The starting design was a 120-residue nanobody (VHH) that could not be placed with confidence on its target, a TfoX N-terminal domain-containing protein from Alphaproteobacteria. All structures and outcomes below were computed, and none was measured in a laboratory.

Target sequence: MPVTPEYRAFVEDLVEPLGHVTTRRMFGGLGVFYRGLMFALIVNDVLHFKVDDENRPDFEVQGMEPFSYIRKGKKRGLNSYWTVPVDVLDDEDEFLIWSRKAADVALRADAVKPKRRSRSP

Starting design: QVQLQESGGGLVQPGGSLRLSCAASGFTSSVLSMSWVRQAPGEGREWVSSIILNSEKIYYADSVKGRFTIARDNVKNTLYLLMDSLKSDDTAVYYCARRDSSGGGVKVSWGQGTQVTVSS

Backbone model:
Amino acid sequence: MPVTPEYRAFVEDLVEPLGHVTTRRMFGGLGVFYRGLMFALIVNDVLHFKVDDENRPDFEVQGMEPFSYIRKGKKRGLNSYWTVPVDVLDDEDEFLIWSRKAADVALRADAVKPKRRSRSP
Amino acid sequence: QVQLQESGGGLVQPGGSLRLSCAASGFTSSVLSMSWVRQAPGEGREWVSSIILNSEKIYYADSVKGRFTIARDNVKNTLYLLMDSLKSDDTAVYYCARRDSSGGGVKVSWGQGTQVTVSS
């Protein structure tokens, strides 16, 4: 599931104004991190943003769906990652708004990560 | 070298109030969030509340909503937990935690804890 150098460079240019962004290979694709927290994923030259209840309506209005795939006959999903609409990729100002929301999702998920049954530190 | 020190715990009757403090040292430029986490005897740690530093968004566990208030004094670099309407179920050691960005990940620092005992 390769990410082409051209697509990687395209996404890196789009996210640059967010600041503090790094990328790492993972999940058979490329993870995109804000301040050490993954907020986006590139698989097969398709960018996906992290989604929770706060930004999900943006994606649903555009007819987007969660990322999923089949592995060893089993449906696997990162159901918190949804395809970014092409119209958003084509508009730098809109892209920044969506990417900031996705980064906020990652920050929220990290801040509330231990729930009723906390992980040991 | 982040150092966190909790204080303000003690023995209190049900319905009472306490204010916990967490004094922090070290650089604050990398801080993502600060949290209160508690652990009752024989149980796992339970997340209580968090504040995300840049956005100042605040989150509470359902078990403490409306009774507990998290606050931060940026000048003193101190995190607070104001606890009202305390119940016996709130008895625990309360820890302050700080999550920092660290290259490609997150580093968590913990305090030593302060005991809160709610006794009828």

Residues were numbered sequentially along each chain rather than by an antibody scheme. Substitutions were made in the binder, and each design was built on and compared with the best so far, termed the baseline.

## Design 1

S33L, I52F and G103F enlarged a residue in each of the binder's CDR loops, at sites with no reliably known contacts. With these substitutions, the complex was predicted to be more loosely bound. Its geometry remained uncertain, so no structural cause could be assigned, and the starting design stayed as the baseline.

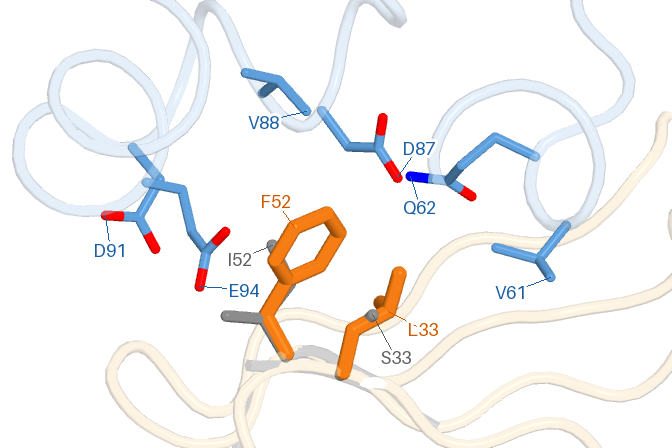
I52F and S33L near target V61, Q62, D87, V88, D91 and E94, with the earlier binder superposed on the new pose (old side chains gray, new ones orange, target residues blue). Only one of the repeated predictions is pictured each time, with dashes for its possible hydrogen bonds; the text counts only contacts that most of the models share.

## Design 2

L32N made a CDR1 site polar and S101I made a CDR3 site hydrophobic; neither old residue had an established partner. The pair likely made a looser binder than the baseline, according to the prediction, and was dropped. No reliable interface emerged to explain why.

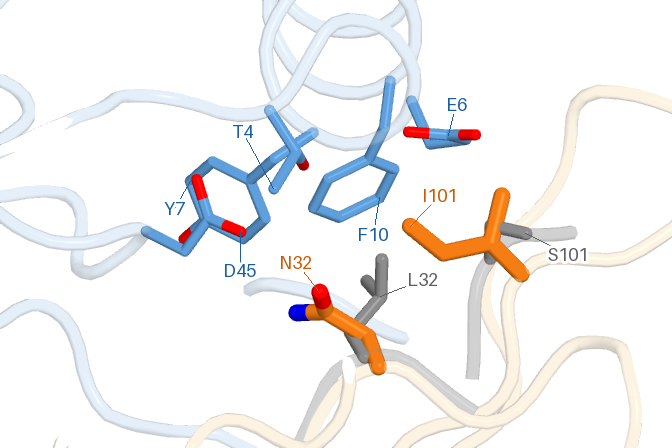
L32N and S101I near target T4, E6, Y7, F10 and D45, with the earlier binder superposed on the new pose.

## Design 3

E56D shortened an acidic side chain in CDR2, and K107S removed a positive charge from CDR3, again with prior contacts unknown. Predicted target engagement was reduced. The binder still lacked a defined position, leaving the loss unexplained, and the baseline stood.

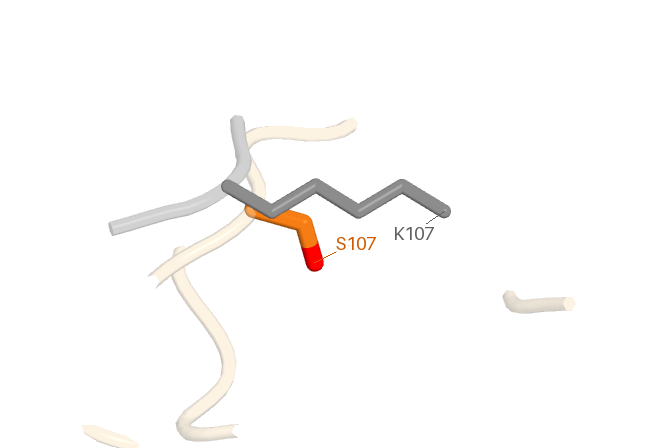
K107S, with the earlier binder superposed on the new pose and no target residue close enough to draw.

## Design 4

E56D was next paired with S102V in CDR3, another site without known contacts. The modelled complex seemed more tightly bound, and this design became the baseline.

The binder now had a defined position, against target R35 and the helix running through target D104, R108 and A111. Neither D56 nor V102 contacted the target consistently, so their contacts did not explain the gain. Because Design 3 shared E56D, the difference between the two lay in adding V102, keeping K107, or both.

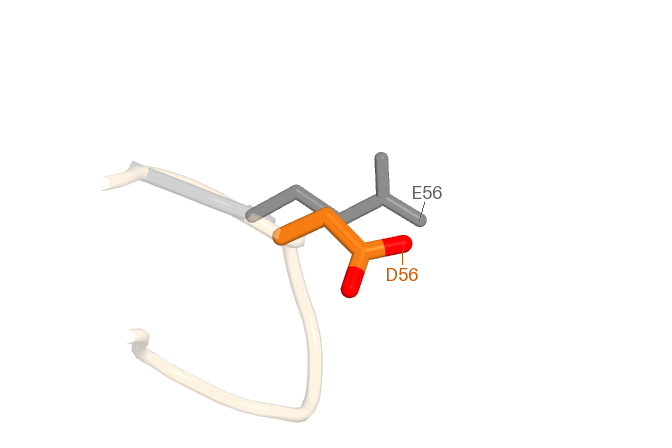
E56D, with no target residue close enough to draw.

## Design 5

S29Y and V31K in CDR1 were combined with K57N in CDR2. S29 had formed a backbone hydrogen bond to target R35, which V31 grazed, while K57 had made a salt bridge with target D104 near the like-charged target R108.

The result was predicted to be a far looser binder and was discarded. It could no longer be placed reliably. Losing the salt bridge may have contributed, as may introducing a lysine beside the positive target R35.

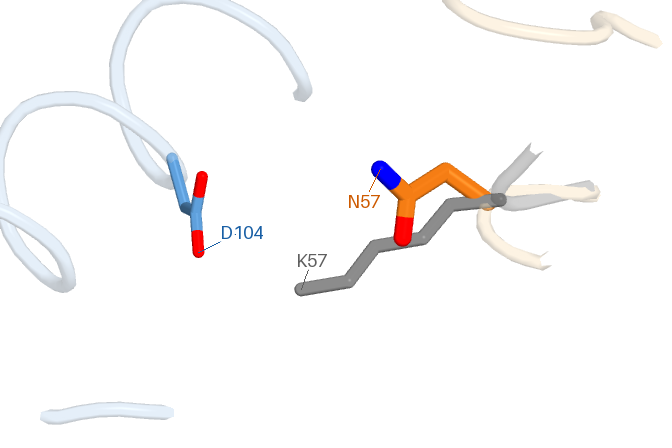
K57N and target D104, with the variant superposed on the baseline pose.

## Design 6

S29F and N54L replaced polar residues with hydrophobic ones. S29 had made the backbone bond to target R35, and N54 in CDR2 had brushed target Y34 and R35. Computed engagement fell, and the baseline was retained. The new interface was uncertain; a bulky ring at position 29, also present in Design 5, was a possible but unisolated cause.

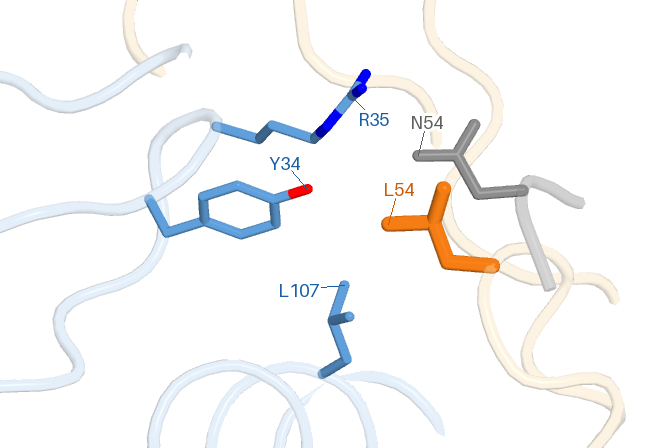
N54L beside target Y34, R35 and L107.

## Design 7

Y59E and V108D added negative charges to CDR2 and CDR3. Y59 had hydrogen-bonded to target R108 and rested against target R108 and V112, whereas binder V108 had no persistent contact.

With both substitutions, the predicted complex was much more loosely bound, and neither was kept. No dependable pose remained. Although glutamate can pair with arginine, it probably could not replace the broad packing surface of the tyrosine ring; V108D may also have been costly.

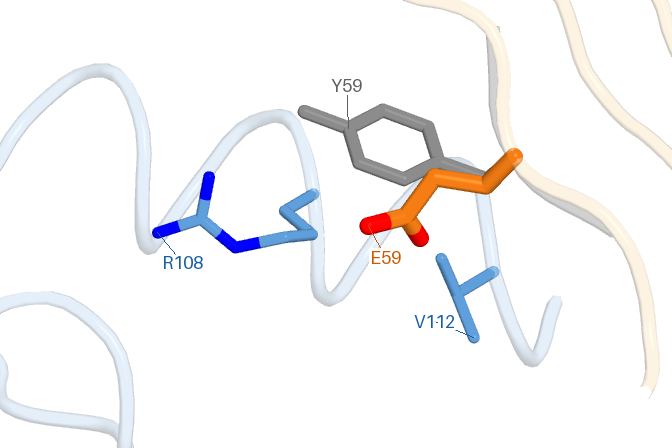
Y59E beside target R108 and V112, with the variant superposed on the baseline pose.

## Design 8

S29D, N54L and I58P were introduced together. S29 had made the backbone bond to target R35, N54 had lightly touched target Y34 and R35, and I58 in CDR2 had no stable partner. The prediction indicated a far tighter binder, and all three substitutions entered the baseline.

D29 preserved the backbone bond, and L54 nestled against target Y34, A103 and L107. Elsewhere, I52 gained packing against target R108, S55 a hydrogen bond to target D104, and R99 packing against target A111. W47 and S50 lost their hydrogen bonds to the backbone of target A111, and S50 also lost its packing there.

Leucine plausibly suited the hydrophobic patch better than asparagine, while aspartate may have complemented target R35 and proline may have stiffened CDR2. N54L had not sufficed alongside S29F in Design 6, however, so the gain could be credited only to the combination.

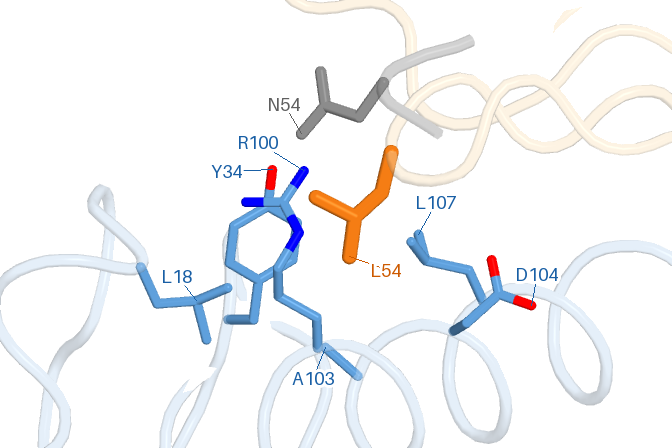
N54L among target L18, Y34, R100, A103, D104 and L107, with the earlier binder superposed on the new pose.

## Design 9

I52L moved a side-chain branch in CDR2, and V108Y enlarged a CDR3 residue. I52 had lain against target D104, L107 and R108, and binder V108 against target K115. Predicted engagement was sharply reduced, and the design was set aside. Its placement was unreliable. The target helix may have favored isoleucine's particular shape, or tyrosine may have crowded target K115.

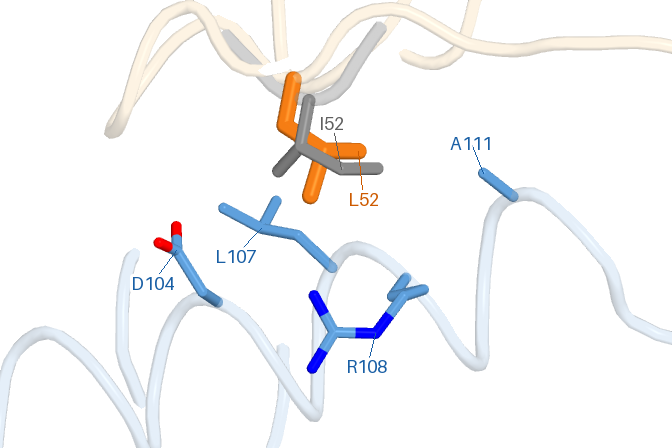
I52L beside target D104, L107, R108 and A111.

## Design 10

S30Y in CDR1 accompanied R99M in CDR3. S30 had only grazed target R35. R99 had hydrogen-bonded to the backbone of target D110, A111 and K113, packed against target D110 and A111, and formed a salt bridge with target D110.

The modelled complex seemed far more loosely bound, and the baseline was unchanged. No clear binding mode survived. Methionine is long but lacks arginine's charge and hydrogen-bond donors, which probably mattered here, although S30Y was not tested separately.

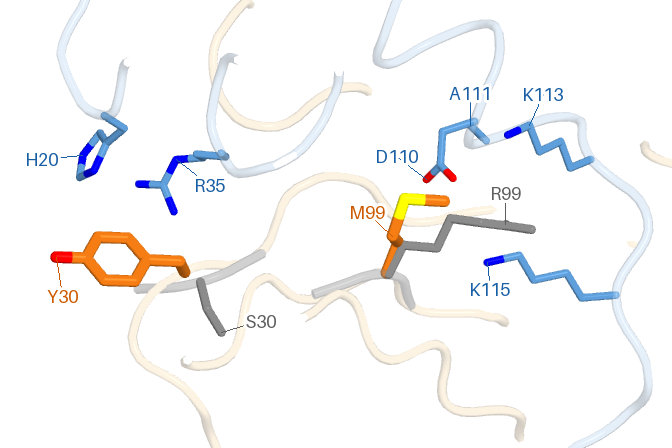
R99M and S30Y near target H20, R35, D110, A111, K113 and K115, with the variant superposed on the baseline pose.

## Design 11

S30D and R99D placed aspartate at the same sites, replacing the serine near target R35 and the arginine paired with target D110. They were predicted to make a much looser binder and were not retained.

The binder adopted a different pose, in which D30 brushed target L78, and D99 packed against target F27 and hydrogen-bonded to the backbone of target F27 and G28. A short, negative side chain was presumably unsuited to the earlier site beside target D110, and the new contacts did not appear to compensate.

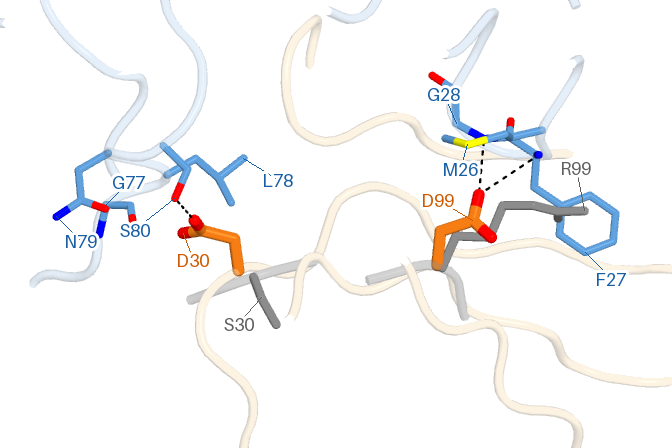
R99D and S30D near target M26, F27, G28 and G77 to S80, with the earlier binder superposed on the new pose.

## Design 12

Y59Q, R99Q and S101Y each replaced a hydrogen-bonding residue. Y59 had bonded to target D104 and R108 and packed against target E54 and R108. R99 had held the network around target D110, and S101 had rested on target R35 and bonded to its backbone.

Computed engagement dropped steeply, and the design was rejected. New contacts could not be assigned. Glutamine offered neither tyrosine's ring nor arginine's charge, and Y101 may have been too large, but these effects were not separable.

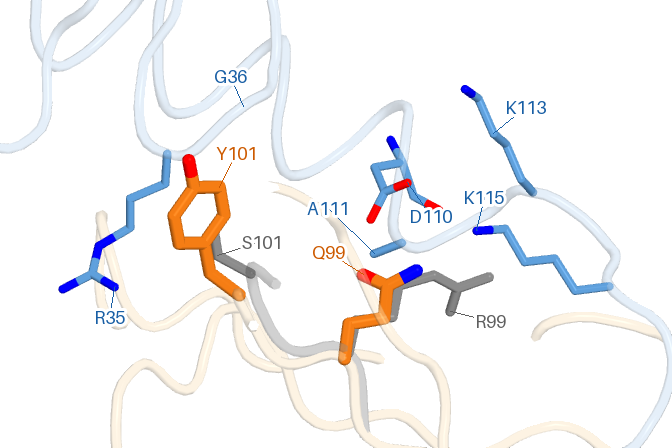
R99Q and S101Y near target R35, G36, D110, A111, K113 and K115, with the variant superposed on the baseline pose.

## Design 13

S30R in CDR1 and S50T in CDR2 replaced serines that had marginally touched target R35 and A111, respectively. With this pair, the complex was predicted to be far more loosely bound, so the baseline stood.

R30 still only skimmed target R35, while T50 packed against target A111. These contacts did not account for so large a loss, though repulsion between the arginines or crowding by the added methyl group was conceivable.

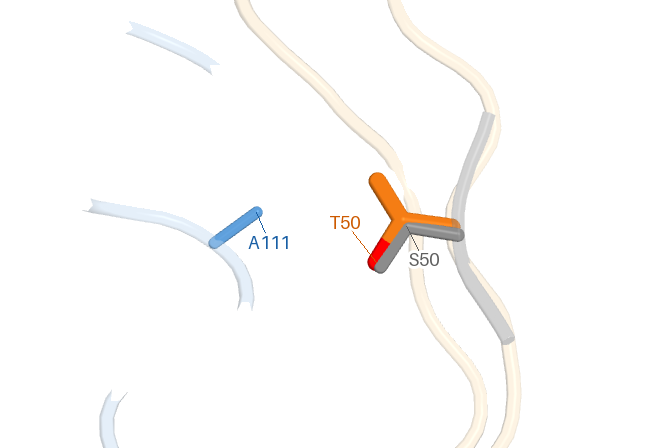
S50T beside target A111.

## Design 14

D29S restored the original serine, alongside S33A and I52F. D29 had made the backbone bond to target R35, S33 had grazed target A111, and I52 had packed against target D104, L107 and R108. The resulting binder was expected to be far looser and was discarded. Its position was unresolved. Phenylalanine may have fitted the helix poorly, although either CDR1 change could have contributed.

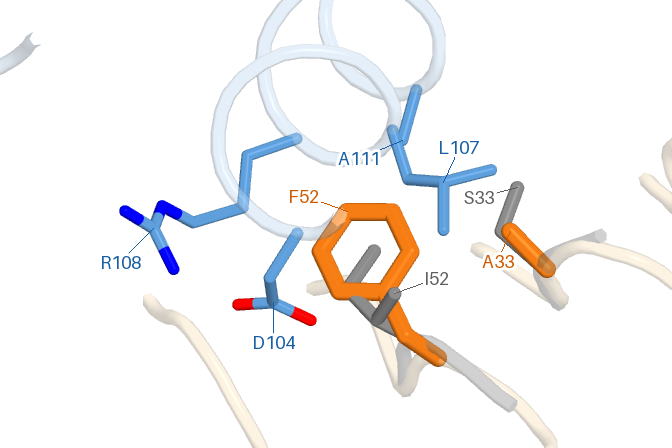
I52F and S33A near target D104, L107, R108 and A111, with the variant superposed on the baseline pose.

## Design 15

I52F was paired with V108G, changing the isoleucine on the target helix and the valine against target K115. Predicted engagement was greatly reduced, and neither substitution was carried forward.

The pose shifted, with F52 lying against target L107, R108 and A111 and G108 making no lasting contact. L53 gained packing with target R35, and L54 with target D104. However, S55 lost its bond to target D104, and R99 lost both its bond to the target D110 backbone and its packing with target A111. The larger ring may have displaced these polar contacts, or removing the valine may have loosened CDR3.

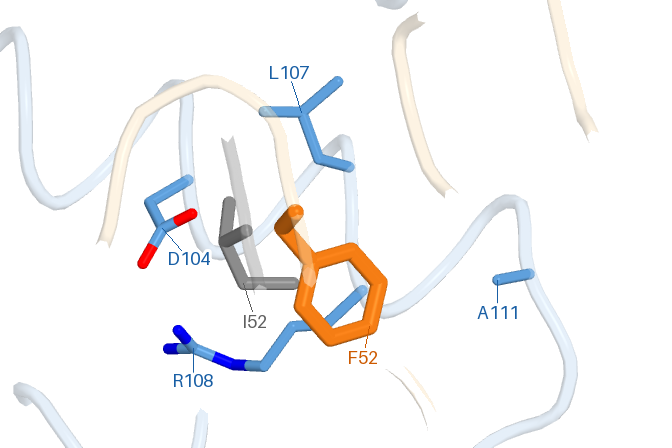
I52F beside target D104, L107, R108 and A111.

## Design 16

I52T and L54T made two CDR2 residues smaller and more polar. I52 had covered target D104, L107 and R108, and L54 had covered target Y34, A103 and L107. The computed complex seemed much more loosely bound, and the baseline was kept. No trustworthy pose was found, consistent with a loss of hydrophobic packing around target L107.

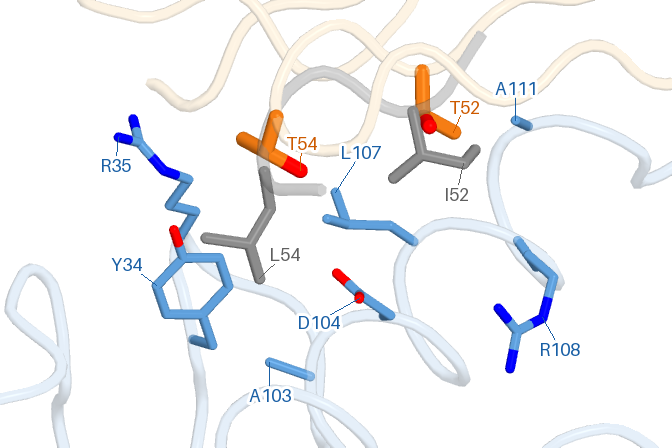
L54T and I52T among target Y34, R35, A103, D104, L107, R108 and A111.

## Design 17

L53F in CDR2 and G105E in CDR3 changed residues that had no consistent target contact. They likely made a tighter binder, by the prediction, and both joined the baseline. Neither F53 nor E105 engaged the target steadily, so direct contacts left the gain unexplained. Altered loop conformation or longer-range attraction between glutamate and this largely basic site remained possible.

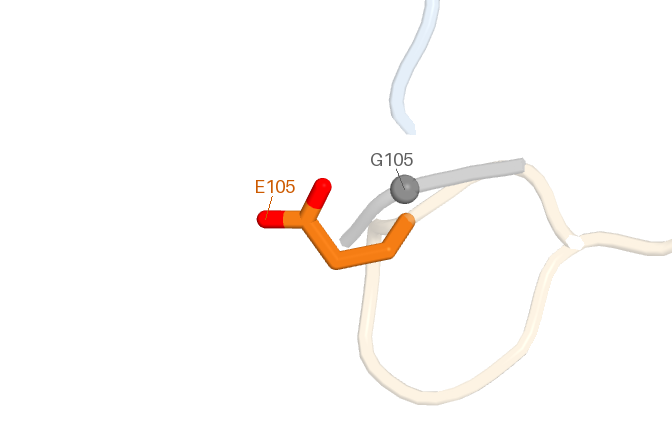
G105E, with no target residue close enough to draw.

## Design 18

L32G removed a CDR1 side chain that had packed against target R35 and L107, and I52P replaced one lying against target L107 and R108. Predicted engagement fell far below the baseline, and the pair was dropped. The binder had no well-defined placement. Both changes probably stripped packing from target L107, and proline may also have distorted CDR2.

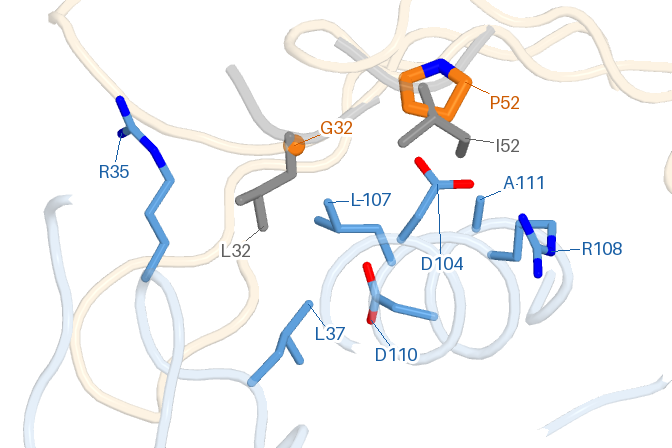
I52P and L32G near target R35, L37, D104, L107, R108, D110 and A111, with the variant superposed on the baseline pose.

## Final design and target preferences

Design 17 was the best overall, carrying S29D, L53F, N54L, E56D, I58P, S102V and G105E. Its interface was modelled with confidence, and it was predicted to bind far more tightly than the starting design.

Final design: QVQLQESGGGLVQPGGSLRLSCAASGFTDSVLSMSWVRQAPGEGREWVSSIIFLSDKPYYADSVKGRFTIARDNVKNTLYLLMDSLKSDDTAVYYCARRDSVGGEVKVSWGQGTQVTVSS

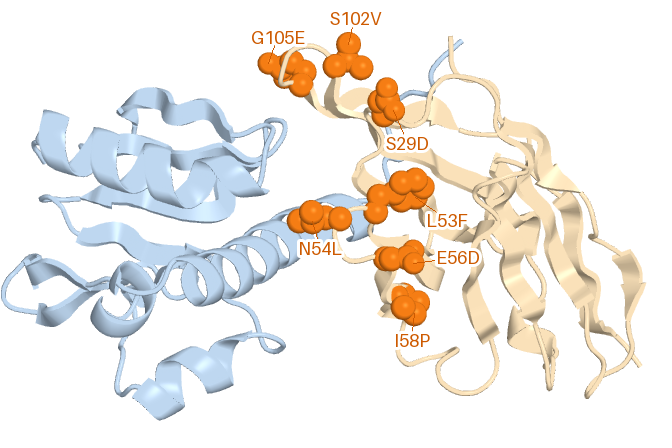
The whole final complex, with the target pale blue, the binder pale orange and side chains that differ from the start as orange spheres.

The predictions favored aliphatic side chains around target L107, supplied by binder L32, I52 and L54, with L54 also reaching target Y34 and A103. Further packing came from V106 against target L37 and D110, framework V37 against target P114, and framework W47 against target V112 and P114, although these three binder positions were never varied.

Polar contacts surrounded this patch. The favored designs kept arginine at position 99 for target D110 and the neighboring backbone, and tyrosine at 59 for target D104 and R108. Small polar residues completed the interface, with S55 bonding to target D104, and D29 and S101 to target R35 through backbone hydrogen bonds.

The predictions argued against replacing I52, even with leucine, and against removing R99 or Y59, shrinking L32 or L54, placing an aromatic ring at 29, or enlarging S30. Because substitutions always came in groups, each preference remained an inference. Gains also arose at loop positions with no steady target contact, so the predictions favored preserving the contacting core while varying the residues around it.